# Fitting a minibinder to an Rrf2 family transcriptional regulator

Target, an Rrf2 family regulator from Pseudomonadota: MRLTTFTDYTFRVLIYLGLHPDTLATVGELADCYDISRNHLTKVVHYLGQNGYIETLRGKGGGIKLALKPEVIQIGVLVRDTEKNSLLVECFSMEQCHCKIVPACRLTGILLEAQQAFFQVLDRYTLNDLIQDRTKLEALLTIKS

Starting binder, 79 residues: SHAEFMARNREILNAFKAQLAELVAKGKEKAVRALLKIIHARPRELHGEIAGFLHDLAGKARSPRIREMLRETERAVLQ

Predicted structure:
């Protein structure tokens, strides 16, 4: 099972912003920090802004910052949202229910249970848990000139 | 364990209540919507407390849009 690049970049942006919750960051800073293209980050930033996770301040001296505290951003909620088109259940239930295959219905139930267990783990964590070691993370990200 | 799971959910709920009240007062619709989506990761054991909090907060909301979002979420939590 593999999470998408979009999900990965979403978490990278949130981790960076969580380390500096009161400071504006630019897409350029994020791109340089993670060595990721501006085009990919622009899509992630748009998603986060539209969904209320970040605020965007336009103009000279503008940038982005968290709109929510790290303590309330649940990891499982994010992954459910960013992965909703690639989750196992959606693919199986559309195809299997139309064919009325009894063994396929049981397989779908087993896969739903596995998916639930995956998210039960993620639902125990927040963004704050990902940024607990601020000193080590800030050193690894080395953004100061 | 179940006890550890409940303790974590209590901590998240406390942080949730504090920030939701702040964002509702500031009229931050997108952030309020994001927090209300997060509440659906709640254990059922907390549903009554969550519903009561949302009910009270809706009574204080200045924005009609935010008030309706709070009431919709209160109804969903009680189902």
């Amino acid at each position: 099972m593999r999470l998408t690049t979009f999900t990965d970049y979403t978490f990278r942006v949130l981790i960076y912003l969580g380390l500096h919750p009161d400071t504006l960051a630019t897409v350029g800073e994020l791109a340089d920090c993670y060595d990721i293209s501006r085009n990919h980050l622009t899509k992630v930033v748009h998603y986060l802004g539209q969904n209320g996770y970040i605020e965007t301040l336009r103009g000279k001296g503008g940038g982005i910052k968290l709109a929510l505290k790290p303590e309330v951003i649940q990891i499982g909620v994010l992954v459910r949202d960013t992965e909703k088109n690639s989750l196992l259940v959606e693919c199986f239930s559309m195809e299997q229910c139309h064919c009325k295959i009894v063994p396929a219905c049981r397989l779908t139930g087993i896969l739903l249970e596995a998916q639930q267990a995956f998210f039960q783990v993620l639902d125990r964590y927040t963004l704050n848990d990902l940024i607990q070691d601020r000193t080590k993370l800030e050193a690894l990200l080395t953004i100061k000139s | 364990s179940h006890a550890e799971f409940m303790a974590r959910n209590r901590e998240i709920l406390n942080a949730f209540k504090a920030q939701l009240a702040e964002l509702v007062a500031k009229g931050k619709e997108k952030a309020v919507r994001a927090l209300l989506k997060i509440i659906h990761a709640r254990p059922r054991e907390l549903h009554g407390e969550i519903a009561g909090f949302l009910h009270d907060l809706a009574g204080k909301a200045r924005s009609p849009r935010i008030r309706e979002m709070l009431r919709e979420t209160e109804r969903a939590v009680l189902q």

The target site spans G49 to E55, A67 to D81, and Q120 to D129, and is built from helices, loops and a little strand. In the starting model, binder helix 1 sets F5, R8 and I12 against target R124, T126 and D129, and Q19 against target L68 and K69. Binder K28, in the following loop, pairs with target E55. Helix 2 brings K30, A34, L35, K37 and I38 to a surface that includes target Q50, G52, L68, V72, V77 and D81.

All structures and outcomes here are computed, and none has been checked by experiment. Each round makes one mutation in the parent, the best binder so far, and only an improvement is carried forward.

## Round 1: L23W

When introduced into this binder, L23W is predicted to impair binding. On helix 1, leucine only grazes target A67 and L68, and the much larger tryptophan does no more. Binder K30 and K37 gain hydrogen bonds to target G49 and N51, while K37 leaves target V77. The ring may shift the fit without adding useful contact.

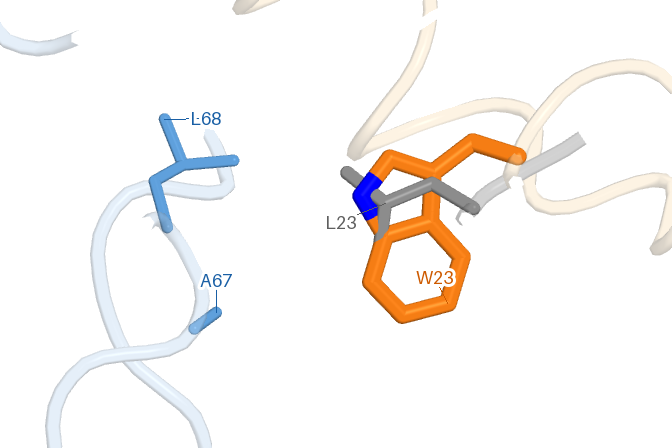
L23W beside target A67 and L68, with the old side chain gray, the new one orange and target residues blue. Each close-up shows one of several predicted models, with close polar atoms joined by dashes; some don't hold up in repeat predictions, and the text doesn't count them.

## Round 2: Q19G

Variant Q19G gives a large predicted affinity loss. The helix 1 glutamine rests against target L68 and K69 and hydrogen-bonds to the K69 backbone. Glycine keeps none of this, and binder K37 also leaves target V77. Losing the side chain probably removes an anchor, and glycine may loosen the helix too.

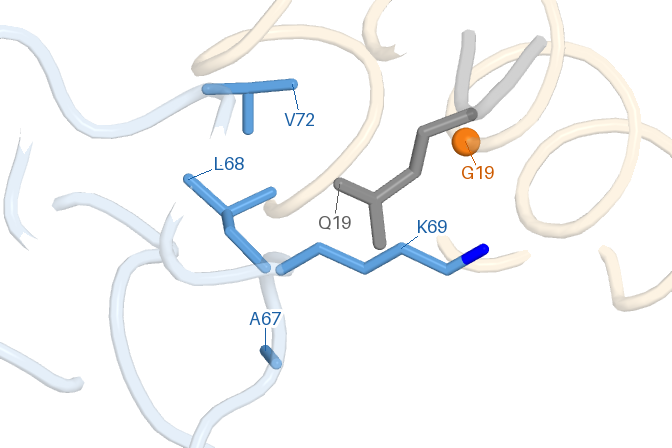
Q19G with target A67, L68, K69 and V72.

## Round 3: L35F

Modeling suggests that, upon L35F, the binder loses much of its affinity. The helix 2 leucine nestles against target L68 and V72. The variant cannot be placed reliably on the target, so its contacts are unknown. A rigid aromatic ring may be too bulky for this hydrophobic spot.

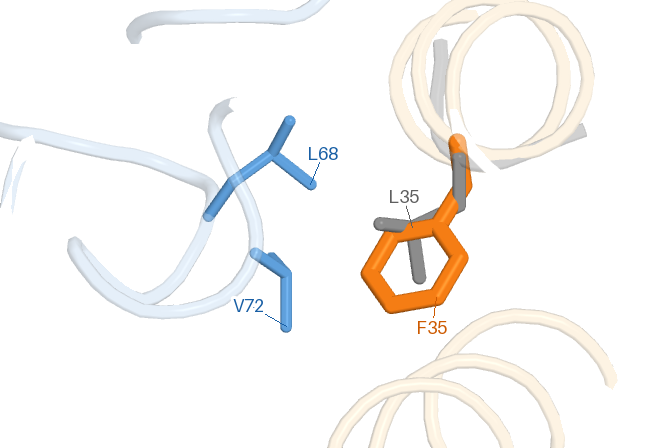
L35F with target L68 and V72.

## Round 4: Q19L

Scoring Q19L suggests far poorer binding. Leucine is hydrophobic enough to lie against target L68, but its side chain cannot replace glutamine's hydrogen bond to the K69 backbone. The model settles on no trustworthy arrangement, so blaming that bond or leucine's branched shape remains a guess.

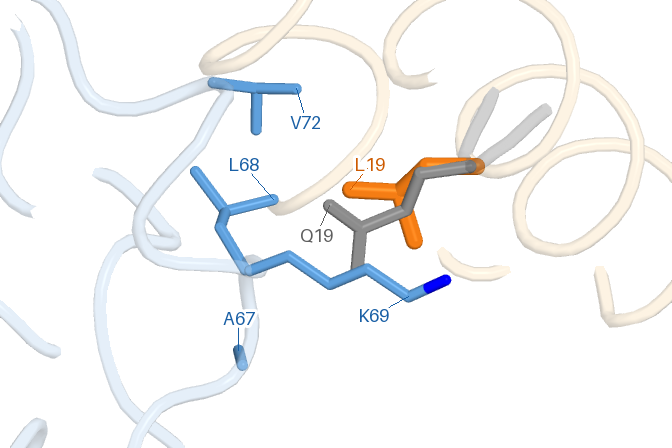
Q19L with target A67, L68, K69 and V72.

## Round 5: A41S

In this model, A41S appears to leave the binder about as good at binding. Alanine, on helix 2, brushes target Q74, V77 and D123, and serine brushes Q74 and V77. The salt bridge from binder K37 to target D81 disappears with no evident cost. Such light contact probably leaves room for a hydroxyl, but the parent keeps alanine.

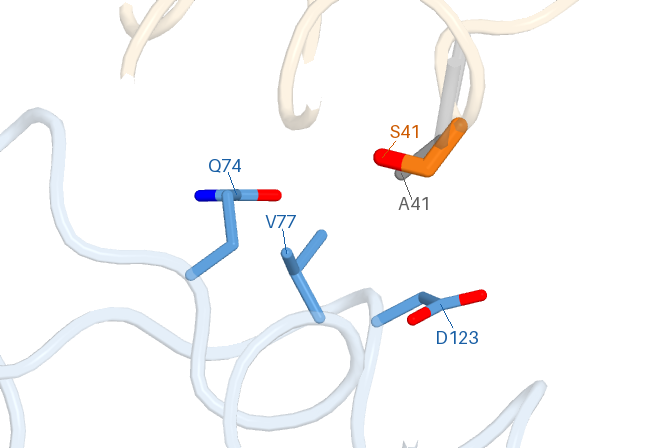
A41S with target Q74, V77 and D123.

## Round 6: A3E

Introducing A3E has essentially no predicted effect on binding. Neither residue, near the start of helix 1, makes lasting contact with the target, so the new charge presumably faces solvent.

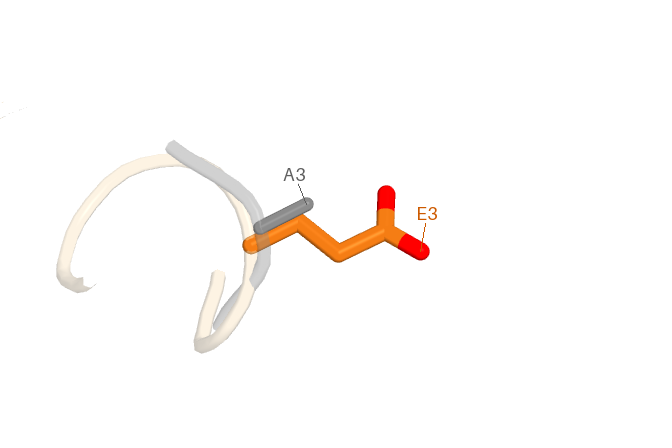
A3E, with no target residue near enough to draw.

## Round 7: Q19D

Variant Q19D brings a steep drop in predicted affinity. Like glutamine, aspartate touches target K69 and hydrogen-bonds to its backbone, but the shorter side chain no longer reaches L68. A hydrogen bond alone therefore seems insufficient. Holding a negative charge beside a hydrophobic patch may add a cost for shedding water.

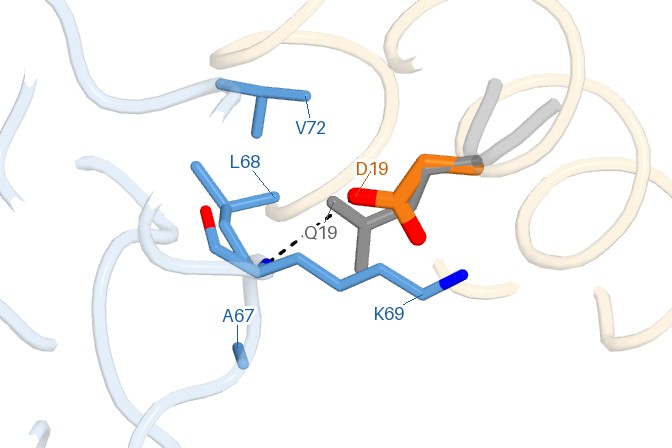
Q19D with target A67, L68, K69 and V72.

## Round 8: I38L

Modeling suggests that I38L costs the binder affinity. Both isomers contact target V77 from helix 2, but with leucine the neighboring binder K37 loses V77 and its salt bridge to D81. That bridge was dispensable in round 5, so the contacts explain little. Isoleucine's branching may simply fit better.

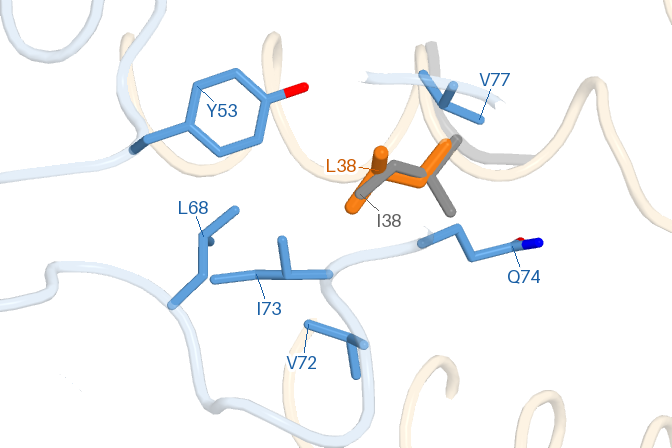
I38L with target Y53, L68, V72, I73, Q74 and V77.

## Round 9: K30W

Scoring K30W suggests poorer binding. The helix 2 lysine hydrogen-bonds to target Q50, whereas tryptophan merely skims G49, N51 and G52. Binder K37 trades target V77 and D81 for a hydrogen bond to N51. This polar edge seems to suit a flexible hydrogen-bond donor better than a broad ring.

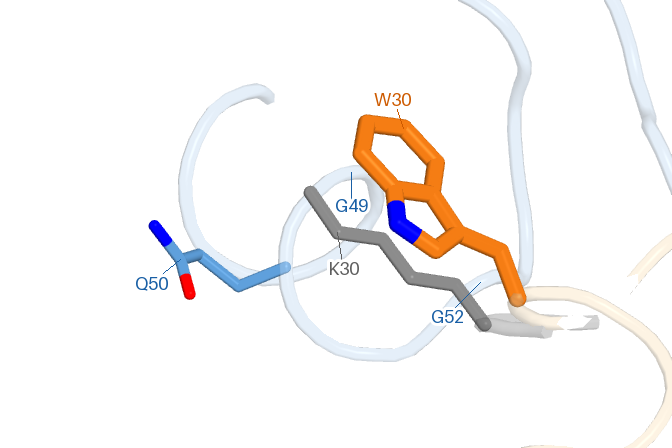
K30W with target G49, Q50 and G52.

## Round 10: K28D

In this model, K28D appears to leave the binder worse at binding. The loop lysine forms a salt bridge with target E55, while aspartate makes no lasting contact and may be repelled. Binder K37 also loses target V77 and D81. New contacts from binder R8 to target R124 and from binder E22 to target K69 apparently do not compensate.

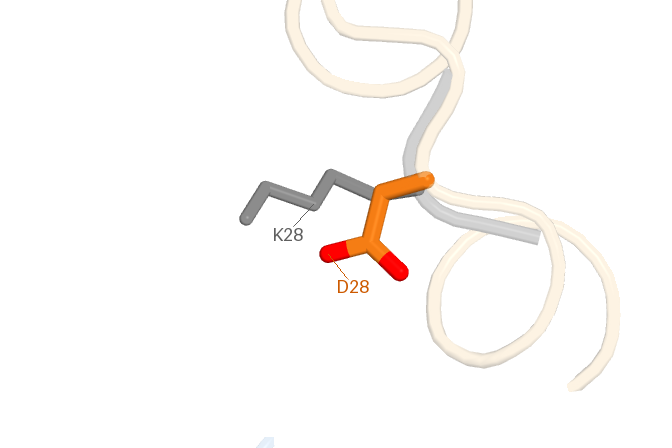
K28D, with the old binder laid onto the new pose and no target residue near enough to draw.

## Round 11: Q19V

In this binder, Q19V is expected to impair binding. Valine lies against target K69 and V72 but gives up L68 and the backbone hydrogen bond, and binder K37 leaves target V77. The remaining nonpolar contact may be why the penalty is smaller than with glycine.

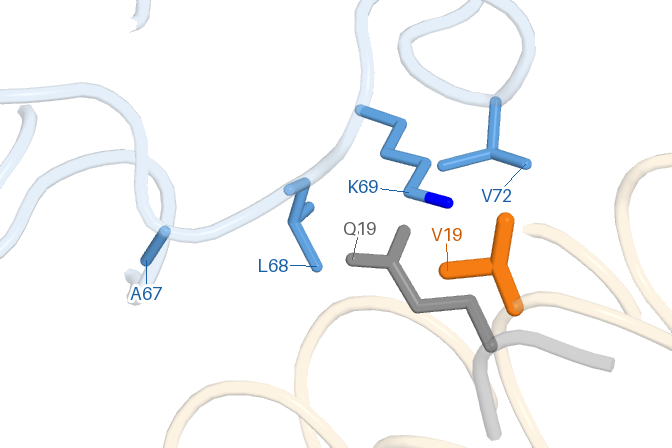
Q19V with target A67, L68, K69 and V72.

## Round 12: Q19M

Variant Q19M gives a predicted affinity loss. Methionine, similar in length to glutamine, keeps the contacts with target L68 and K69 and lacks only the backbone hydrogen bond. Read alongside aspartate, this suggests that the position needs both reach and a polar tip. The contacts do not explain why leucine fares so much worse than methionine or valine.

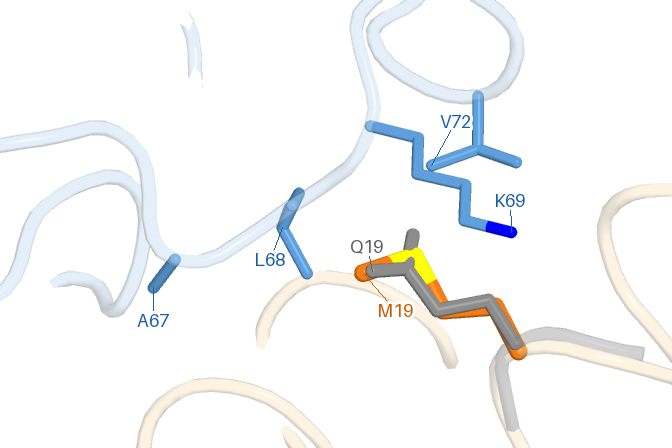
Q19M with target A67, L68, K69 and V72.

## Round 13: R42Q

Modeling suggests that, upon R42Q, the binder gains affinity. Arginine, in the loop after helix 2, has no stable target partner, while glutamine lightly touches target Q74. Binder A41 settles against target D123, and binder I38 loses its contact with target V77. These small shifts do not clearly explain the gain, though a shorter, neutral side chain may sit more easily here. The variant becomes the parent.

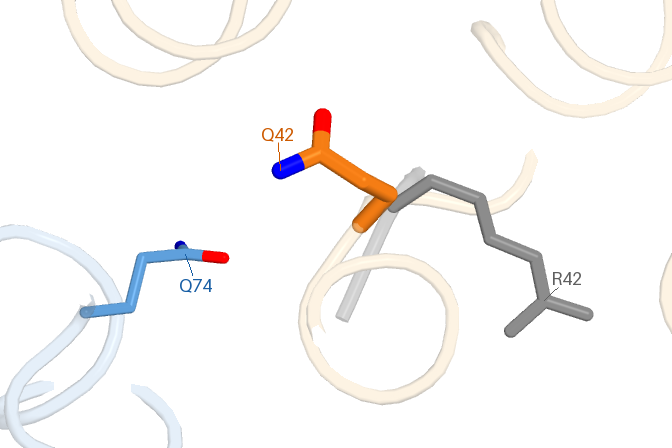
R42Q with target Q74.

## Round 14: K28Y

Scoring K28Y suggests poorer binding than the new parent's. Tyrosine only brushes target E55, where lysine makes a salt bridge. Since both an acidic and a neutral replacement fall short, the positive charge is probably what matters in this loop.

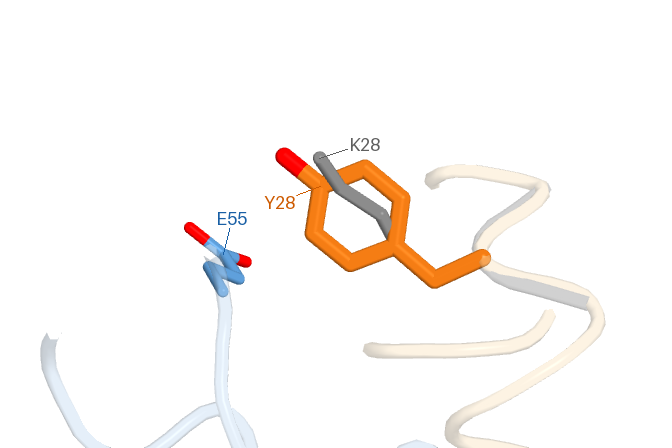
K28Y with target E55.

## Round 15: F16Q

In this model, F16Q appears to leave the binder far better at binding. On helix 1, phenylalanine makes only glancing contact with target V72. Glutamine lies against V72 and hydrogen-bonds to both its backbone and target Q74, probably satisfying polar groups that a ring cannot.

Nearby, binder N9 gains a hydrogen bond to target Q74, and binder F5 and R8 gain contact with target Q120 and R124, respectively. Binder K37 and A41 ease away from target V77 and D123. Helix 1 seems better seated overall, and this variant, which retains R42Q, becomes the parent.

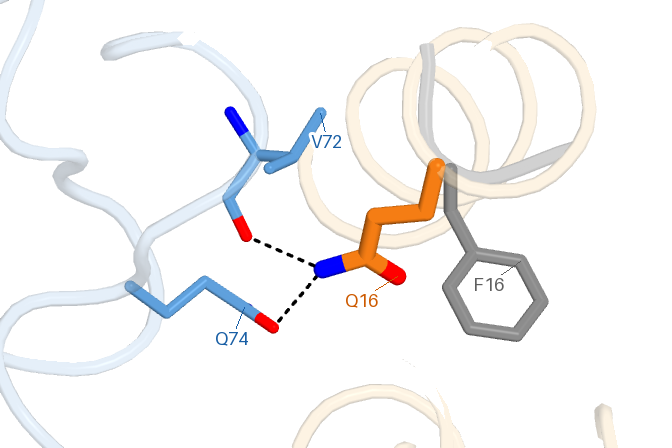
F16Q with target V72 and Q74.

## Round 16: A41Y

Introducing A41Y leaves predicted binding about unchanged. Alanine just reaches target V77, whereas tyrosine spreads against V77 and R80. Binder E22 loses its salt bridge with target K69, which may offset the added contact. The parent keeps alanine.

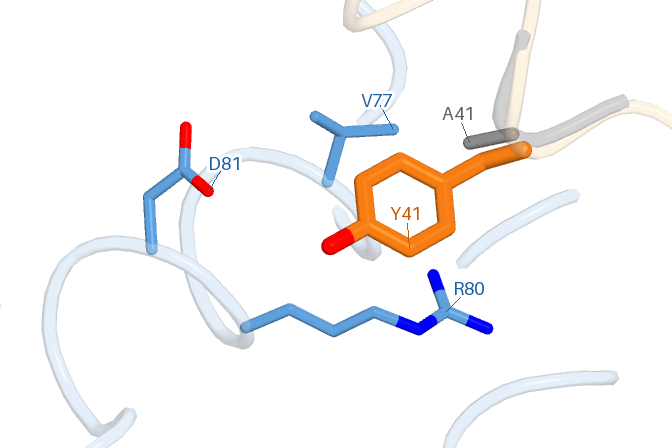
A41Y with target V77, R80 and D81.

## The final design

The best design carries F16Q/R42Q. It is predicted to bind far better than the starting binder, and its interface is modeled with confidence.

Final binder: SHAEFMARNREILNAQKAQLAELVAKGKEKAVRALLKIIHAQPRELHGEIAGFLHDLAGKARSPRIREMLRETERAVLQ

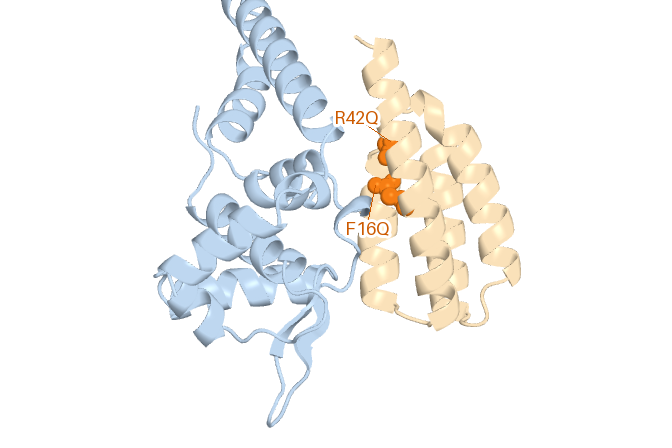
The final complex, with the target pale blue, the binder pale orange and the side chains that differ from the start as orange spheres.

## What this target wants from a binder

The predictions favor glutamines at binder positions 16 and 19, where they combine nonpolar contact with hydrogen bonds to the backbone of target V72 and K69, respectively. Every replacement tried at 19 lowers predicted affinity. Neutral polar partners for target Q74 also appear welcome: binder N9, Q16 and Q42 all hydrogen-bond to it in the final model.

On helix 2, the predictions favor closely fitted aliphatic side chains, with binder L35 against target V72 and I38 against target Y53 and V77. In the loop they favor a positive charge at 28, facing target E55. Binder F5, R8 and I12 extend the modeled interface across target Q120, R124, T126 and D129, though none is varied here.

The models argue against tryptophan at 23 or 30, phenylalanine at 16 or 35, leucine at 38, and giving up the charge at 28. Positions 3 and 41 tolerate the changes tried, with no predicted benefit.